The target was a bacterial thiopurine S-methyltransferase, with this sequence: MTSNFWEQRYANNNTGWDLNTVSPPLKHYIDTLSNKTLFILIPGCGNAYEAEYLHNQGFENVFIVDLAEHPLLEFSKRVPDFPKSHILHLDFFNLTQKFDLILEQTFFCALHPEQRLHYAHHTSKLLNSNGCLVGLFFNKEFDKTGPPFGGNKKEYKNLFKNLFKIKKLENCYNSIKPRQGSELFFIFEKK

The starting design was an 83-residue minibinder: QQRKISYTAIIEAKLKSKDEAESAKELIRLFFKSYAKRTGLYVPFKFKLEGNILYIYVEFRNVTREEVEEFERLLRLYVSFFN

A model of the two together, with the target as the first chain:
């Protein structure tokens, strides 16, 4: 994955990818969580509205990671009381810390497909026992050469089934309008 | 100045069992398709399954040594995740 995709996305004001708030599917999932001490990672976080939402809901151990510095600096300005040690300017694939939950939105689709199996392995490695990878994948092919890159349910099962129990991988009913009909909501539990 | 060569490599994908072979083939086809789309380097290949080892015969044609080394490094890393 290259940082150029995220930099171009912000520079081009691709509004279909930036909601200026937590996405409804992830908000709905977050609202089901009662344990505020969970260690939660949001990789390729962009503007990190999900991290801001978690922080405001009293989650104490939220971490964001991005290869690009600019969105992390803007996040820190926007959420000045968010712990600076939880803002990680590094390559996701070099991260070694363990988490209970990884929230995925728009990072996986920015990876070249030949990196996807590495992503599956790395997310499993970063999770504690019974930890979960939860988020959104696209269920479509894009007309333009990526990133973003699409996929389908069969491909995702093949990538993750050996490392995760597929607890949920279904059409997302509450996607934002630009993405309606094109997303799968998933819950993968580390085996 | 990059001299071009043609050469066949054999890459081994060790599987957990024979039952994973068709899933592994699908994932490896995606690797080759994605790599070609990203780099413009089309590399023909064939599979041979023997026990739980899926052999990939990679047919480099008119490529630089650097292209071969990078492709092999990435493919070997990719297939290491099957076991």
């Amino acid at each position: 994955m290259t940082s150029n995709f995220w930099e171009q996305r912000y520079a081009n004001n691709n509004t279909g990818w930036d909601l200026n708030t937590v996405s409804p599917p992830l908000k709905h999932y977050i609202d089901t969580l009662s344990n505020k001490t969970l260690f939660i990672l949001i990789p390729g976080c962009g503007n990190a509205y999900e991290a801001e939402y978690l922080h405001n809901q009293g989650f104490e151990n939220v971490f964001i990671v991005d290869l690009a510095e600019h969105p992390l600096l803007e996040f820190s300005k926007r959420v000045p009381d968010f712990p600076k040690s939880h803002i990680l300017h590094l390559d996701f694939f070099n991260l070694t810390q363990k988490f209970d939950l990884i929230l995925e939105q728009t990072f996986f689709c920015a990876l070249h497909p030949e990196q996807r199996l590495h992503y599956a392995h790395h997310t499993s490695k970063l999770l504690n026992s019974n930890g979960c990878l939860v988020g959104l994948f696209f269920n479509k092919e894009f007309d333009k050469t990526g990133p973003p890159f699409g996929g389908n349910k069969k491909e995702y099962k093949n990538l993750f089934k050996n490392l995760f129990k597929i607890k949920k991988l279904e059409n997302c009913y509450n996607s934002i309008k630009p993405r309606q009909g094109s997303e799968l909501f998933f819950i993968f539990e580390k085996k | 100045q990059q001299r071009k060569i043609s050469y066949t490599a054999i890459i081994e994908a060790k599987l957990k069992s024979k039952d994973e072979a068709e899933s592994a083939k699908e994932l490896i086809r995606l690797f080759f398709k994605s790599y070609a789309k990203r780099t413009g380097l089309y590399v023909p290949f064939k599979f041979k399954l023997e026990g739980n080892i899926l052999y990939i015969y990679v047919e480099f044609r008119n490529v630089t040594r650097e292209e071969v080394e990078e492709f092999e490094r990435l493919l070997r890393l990719y297939v290491s995740f099957f076991n």

The site was a mostly helical patch of the target, where Pro113, Leu117 and Leu159 offered nonpolar surface among polar neighbours such as Glu114, His118, His121 and Asn158. The binder met it with two helices. All the structures and binding effects I describe were computed, and none was measured.

## Variant 1

We begin with p.Phe31Tyr, a predicted gain that replaced the starting design as the incumbent, the best design so far. Both rings lay against target Glu114 from the binder's first helix. Elsewhere, binder Glu20 reached target Asn162 and binder Arg38 added packing against target Glu114, while binder Glu26 lost its hydrogen bond to target Asn158. The added hydroxyl had no evident partner, so its benefit may have been indirect.

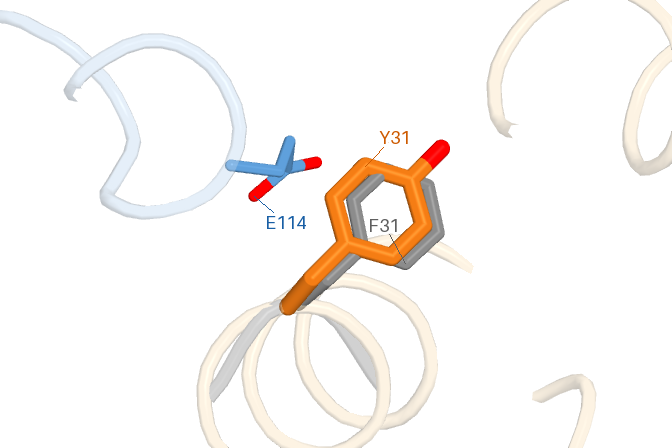
Here p.Phe31Tyr is shown beside target Glu114, with the old side chain gray, the new one orange and the target blue. Only one of the repeated predictions is pictured each time, with dashes for its possible hydrogen bonds; some don't hold up in repeat predictions, and the text doesn't count them.

## Variant 2

The calculation strongly disfavored p.Glu26His + p.Leu27Phe + p.Phe81Leu. In the incumbent, binder Glu26 had grazed target Asn158, binder Leu27 had rested on target Asn158 and Leu159, and binder Phe81 had covered target Leu117, His118 and His121. The variant could not be placed reliably. Crowding by the larger ring at position 27 was one possible cause.

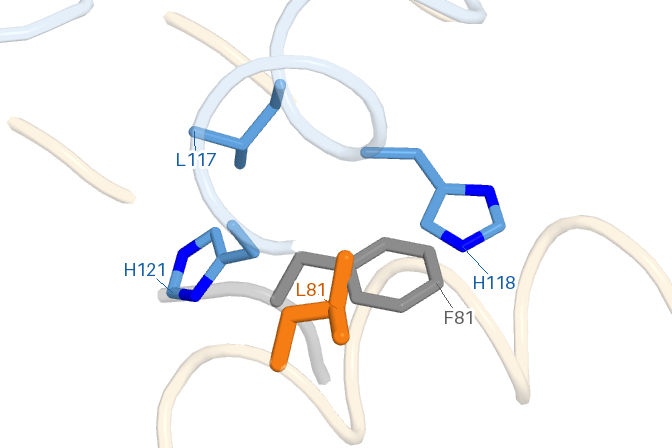
Target Leu117, His118 and His121 are drawn around p.Phe81Leu.

## Variant 3

With p.Glu26Ser + p.Val58Gly + p.Phe81Leu, the design was expected to be a stronger binder, and it became the incumbent. Leu81, on the binder's second helix, kept all of phenylalanine's partners, suggesting that an aliphatic side chain sufficed and that the previous loss involved the other substitutions. Binder Ser26 only brushed target Asn158, and strand position 58 stayed out of the interface. Meanwhile, binder Tyr31 spread onto target Pro113, Arg116 and Leu117, perhaps outweighing the packing that binder Arg38 and Tyr78 lost against target Glu114.

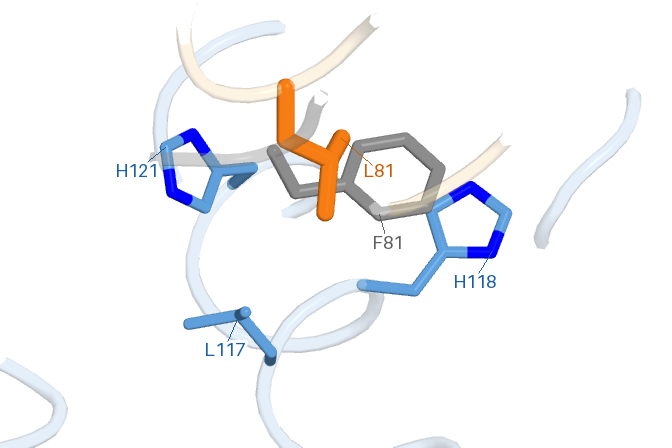
This view shows p.Phe81Leu with target Leu117, His118 and His121.

## Variant 4

Next came p.Tyr31Phe + p.Leu81Phe, a large predicted loss. It removed the hydroxyl through which binder Tyr31 now hydrogen-bonded to target Glu155, and restored a bulkier group opposite target Leu117, His118 and His121. No convincing complex emerged. The starting design had accommodated both phenylalanines, so their effect probably depended on the surrounding sequence.

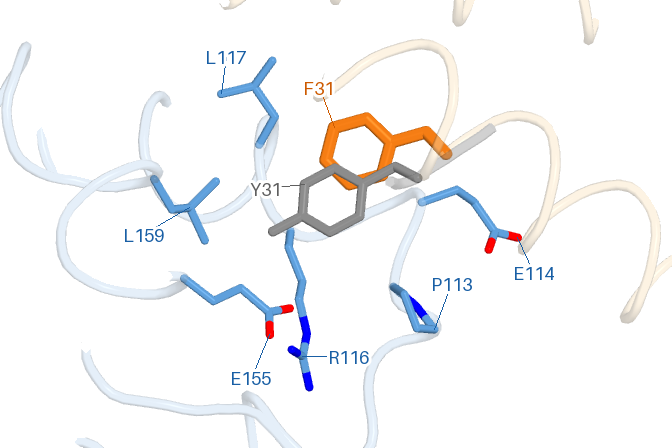
The substitution p.Tyr31Phe appears among target Pro113, Glu114, Arg116, Leu117, Glu155 and Leu159.

## Variant 5

The pair p.Phe32Met + p.Ser34Ala was predicted to be helpful and was carried forward. Both sat in the binder's first helix, where position 32 had no lasting target contact and position 34 kept touching target Pro113. Alanine suits both a helix and a nonpolar proline ring, which may have helped. Binder Ser23 also switched its hydrogen bond from target Lys161 to Asn158, and binder Phe82 gained contact with target His121.

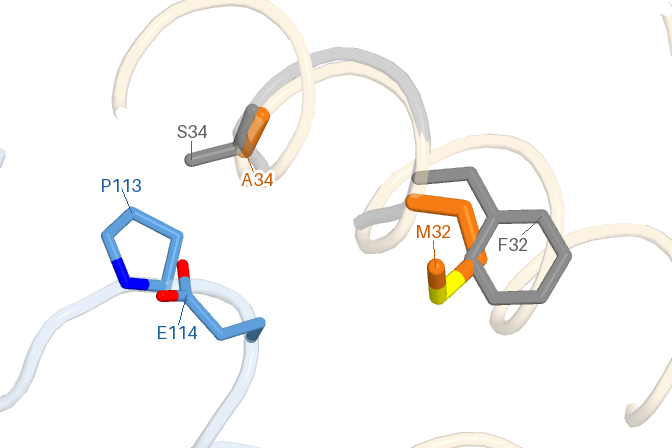
Here are p.Phe32Met + p.Ser34Ala, with target Pro113 and Glu114.

## Variant 6

The combination p.Phe45Leu + p.Phe71Tyr + p.Phe82Glu was expected to give a weaker binder and was dropped. Binder Phe82 had leaned on target His121; glutamate hydrogen-bonded to that histidine and touched target Leu117. The new bond may not have repaid the cost of partly burying a charge. Alternatively, the substitutions at strand position 45 and helix position 71, neither steadily touching the target, may have disturbed the binder's fold.

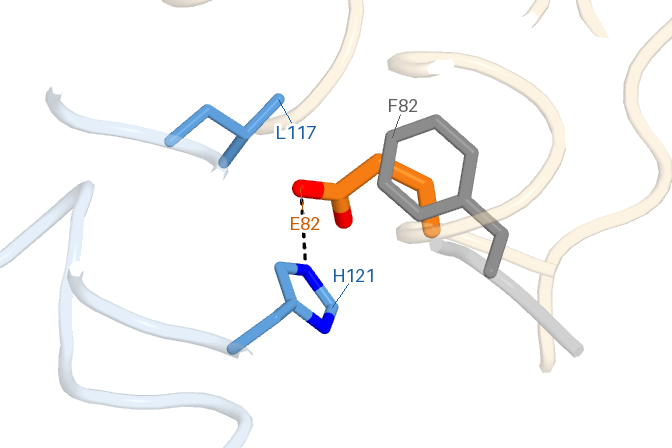
Target Leu117 and His121 accompany p.Phe82Glu.

## Variant 7

A large predicted loss followed p.Ser23Asn + p.Phe82Glu. These substitutions altered both binder helices, replacing the serine bonded to target Asn158 and the ring against target His121. Without a trustworthy bound arrangement, the new contacts were unknown. Glutamate at 82 had now appeared in two losses, though never alone.

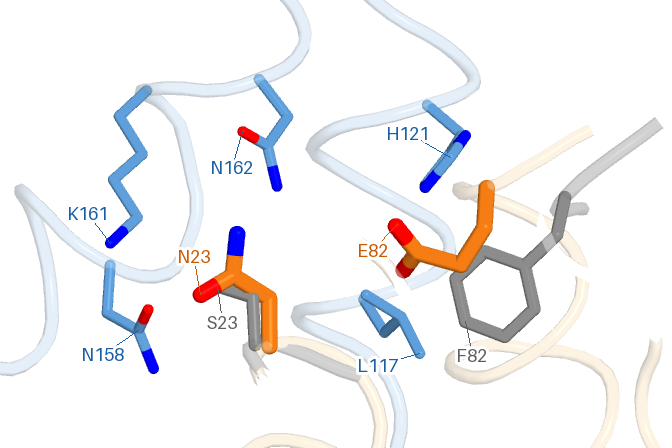
The variant p.Ser23Asn + p.Phe82Glu is overlaid on the earlier design's pose, near target Leu117, His121, Asn158, Lys161 and Asn162.

## Variant 8

The calculation disfavored p.Tyr31Ser + p.Tyr78Phe. Binder Tyr31 had spanned target Pro113, Glu114, Arg116, Leu117 and Glu155, whereas serine scarcely reached Glu114 and Leu117. Binder Phe78 lay against those same two target residues but lacked tyrosine's hydrogen bond to the Glu114 backbone. Binder Ala34 and Arg38 gained packing on target Glu114, while contacts with target Glu155, Asn158 and Asn162 disappeared. Both the lost ring and the lost hydrogen bonds plausibly contributed.

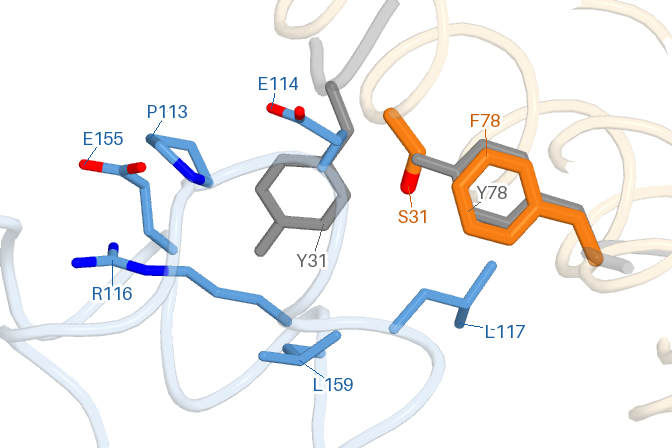
This close-up shows p.Tyr31Ser + p.Tyr78Phe with target residues including Glu114, Leu117 and Glu155.

## Variant 9

On its own, p.Arg3Glu was predicted to be harmless but no improvement, so the incumbent stayed. Neither side chain at this binder loop position held a target contact, which probably explained why reversing the charge mattered so little.

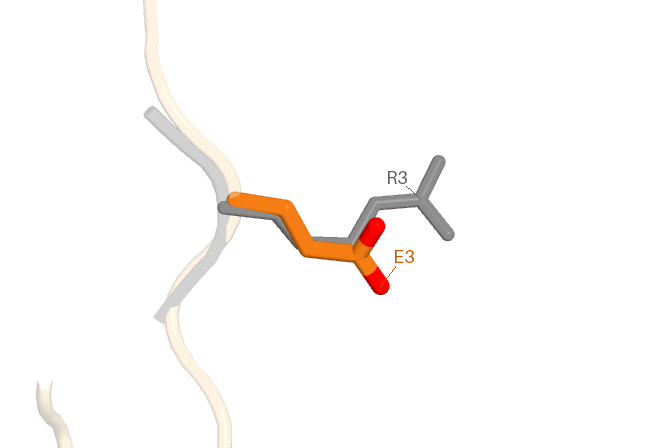
The substitution p.Arg3Glu is shown with no target residue near enough to draw.

## Variant 10

The variant p.Leu77Phe + p.Phe82Glu was expected to be a much weaker binder. On the binder's second helix, Leu77 had touched target His118, and Phe82 target His121. Added bulk and charge may have spoiled the fit against these histidines, but the placement was too uncertain to tell.

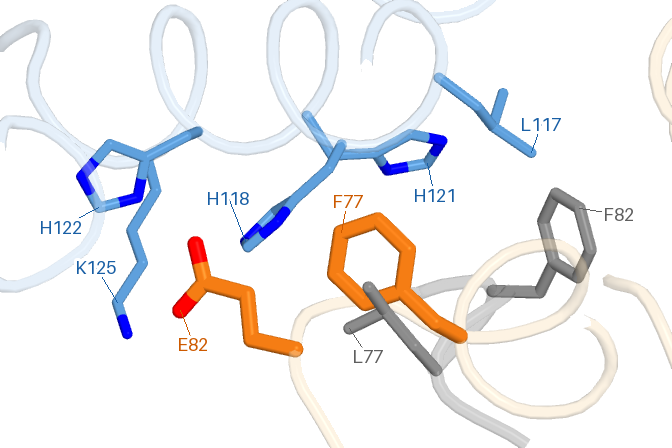
Laid onto the earlier design's pose, p.Leu77Phe + p.Phe82Glu appears with target Leu117, His118, His121, His122 and Lys125.

## Variant 11

Then came p.Leu27Met + p.Leu30Glu + p.Tyr31Lys, predicted to be very harmful. All three lay on the contact face of the binder's first helix, and no dependable pose remained. Binder Leu30 had rested on target Glu155, so glutamate there may have been repelled. Lysine also gave up the broad ring at 31, and methionine put a more flexible chain where leucine had met target Asn158 and Leu159.

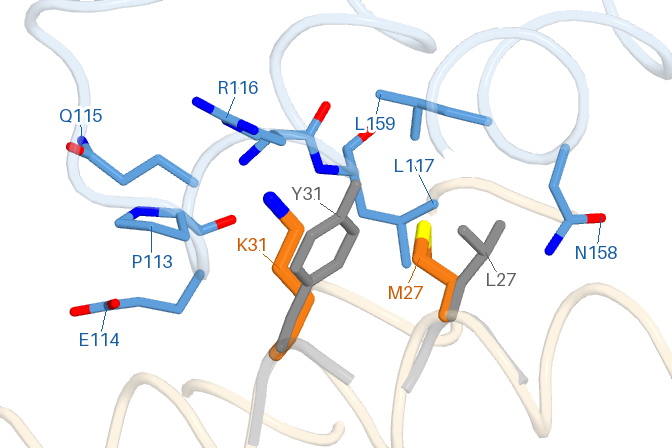
Here p.Leu27Met + p.Tyr31Lys is superimposed on the earlier design's pose, with target residues including Glu114, Arg116, Asn158 and Leu159.

## Variant 12

The set p.Leu27Tyr + p.Tyr31Trp + p.Leu81Gln was heavily disfavored by the calculation. It enlarged two contact residues on the binder's first helix and put a polar amide where binder Leu81 had covered target Leu117, His118 and His121. Crowding and poorer nonpolar packing were reasonable suspects, although there was no reliable complex to inspect.

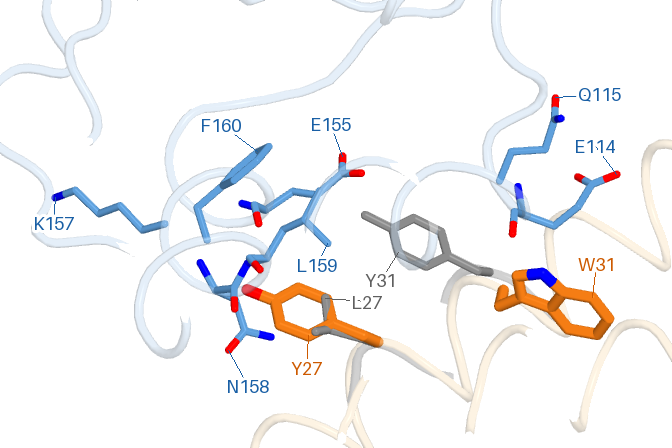
On the earlier design's pose, p.Leu27Tyr + p.Tyr31Trp is drawn with target residues including Glu114, Glu155, Asn158 and Leu159.

## Variant 13

The set p.Gln2Glu + p.Ser23Asn + p.Tyr57Arg brought a predicted gain and became the incumbent. Binder Ser23 had hydrogen-bonded to target Asn158; the longer asparagine bonded to that residue's backbone. This may have anchored the helix better, though binder loop position 2 and strand position 57 could have contributed without steady target contacts. Asparagine's acceptance here cast more suspicion on Glu82 in the binder of variant 7.

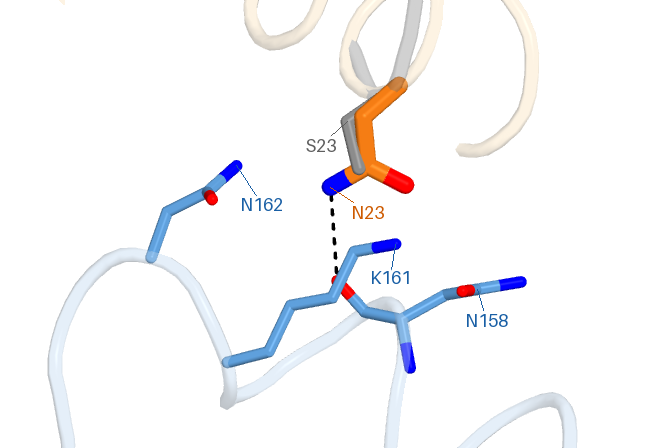
Target Asn158, Lys161 and Asn162 are shown with p.Ser23Asn.

## Variant 14

For p.Ser6Asn + p.Leu77Phe + p.Phe82Glu, the result was a large predicted loss. The binder shifted: its position 77 left target His118 for Glu69, Leu72, Leu73, Ile87 and His89, while position 82 left target Leu117 and His121 and merely skimmed Lys84. Contacts with target Pro113, Glu114 and Asn162 were also lost. Binder strand position 6 had no stable target contact either way, so the second-helix substitutions seemed the likelier cause.

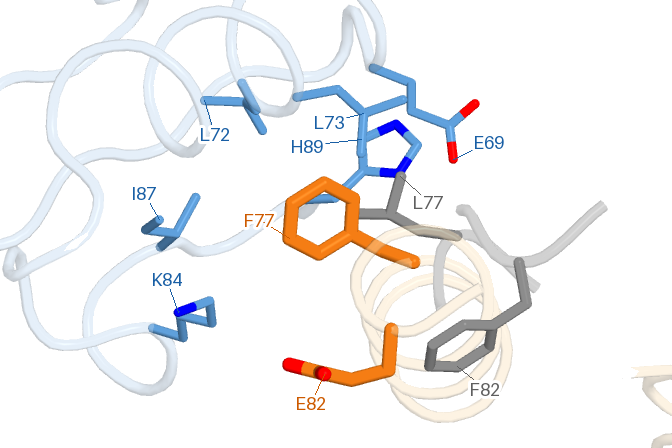
With the old binder laid onto the new pose, p.Leu77Phe + p.Phe82Glu appears beside target Glu69, Leu72, Leu73, Lys84, Ile87 and His89.

## Variant 15

A much weaker binder was expected from p.Tyr31Trp + p.Tyr35Arg + p.Leu74Ala. All three original binder residues had touched target Glu114, and the variant found no well-defined position. Tryptophan may have fitted poorly in tyrosine's place, and alanine may have left a gap. Any attraction between the new arginine and target Glu114 was apparently insufficient.

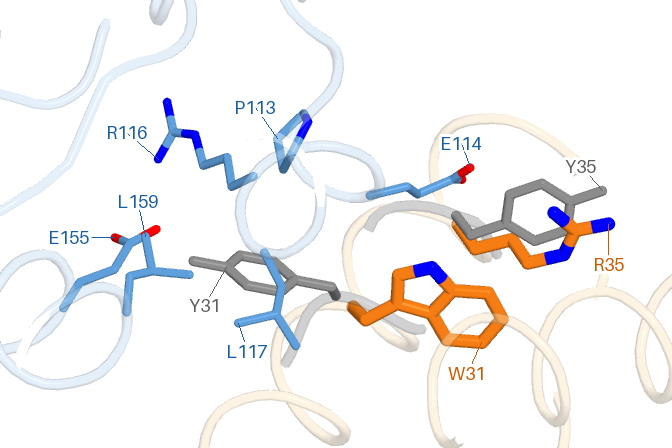
This view shows p.Tyr31Trp + p.Tyr35Arg with target Pro113, Glu114, Arg116, Leu117, Glu155 and Leu159.

## The design and its lessons

The best design was variant 13, expected to be a far stronger binder than the start. It carried p.Gln2Glu + p.Ser23Asn + p.Glu26Ser + p.Phe31Tyr + p.Phe32Met + p.Ser34Ala + p.Tyr57Arg + p.Val58Gly + p.Phe81Leu.

Its sequence was: QERKISYTAIIEAKLKSKDEAENAKSLIRLYMKAYAKRTGLYVPFKFKLEGNILYIRGEFRNVTREEVEEFERLLRLYVSLFN

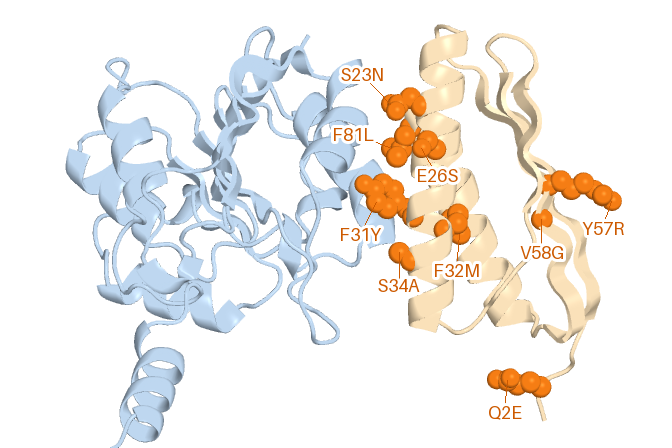
The whole final complex is shown with the target pale blue, the binder pale orange and side chains that differ from the start as orange spheres.

So what did this target want? The predictions favored two largely nonpolar helical faces with well-placed hydrogen bonds. Binder Tyr31 was central, reaching from target Pro113 to Leu159 and bonding to Glu155; it was the only gain isolated to one substitution. Around it, the favored binder had leucines at 27 and 30, a small alanine at 34, Asn23 bonded to the target's Asn158 backbone, and Tyr35 and Arg38 against target Glu114, the arginine forming a salt bridge.

On the binder's second helix, the predictions favored leucines at 74, 77 and 81 and phenylalanine at 82, covering target Glu114, Leu117, His118 and His121, with binder Tyr78 bonding to the target backbone. They argued against replacing binder Tyr31, placing aromatic rings at 27 or 77, or introducing glutamate at 30 or 82, although each of those warnings came from substitutions made in combination.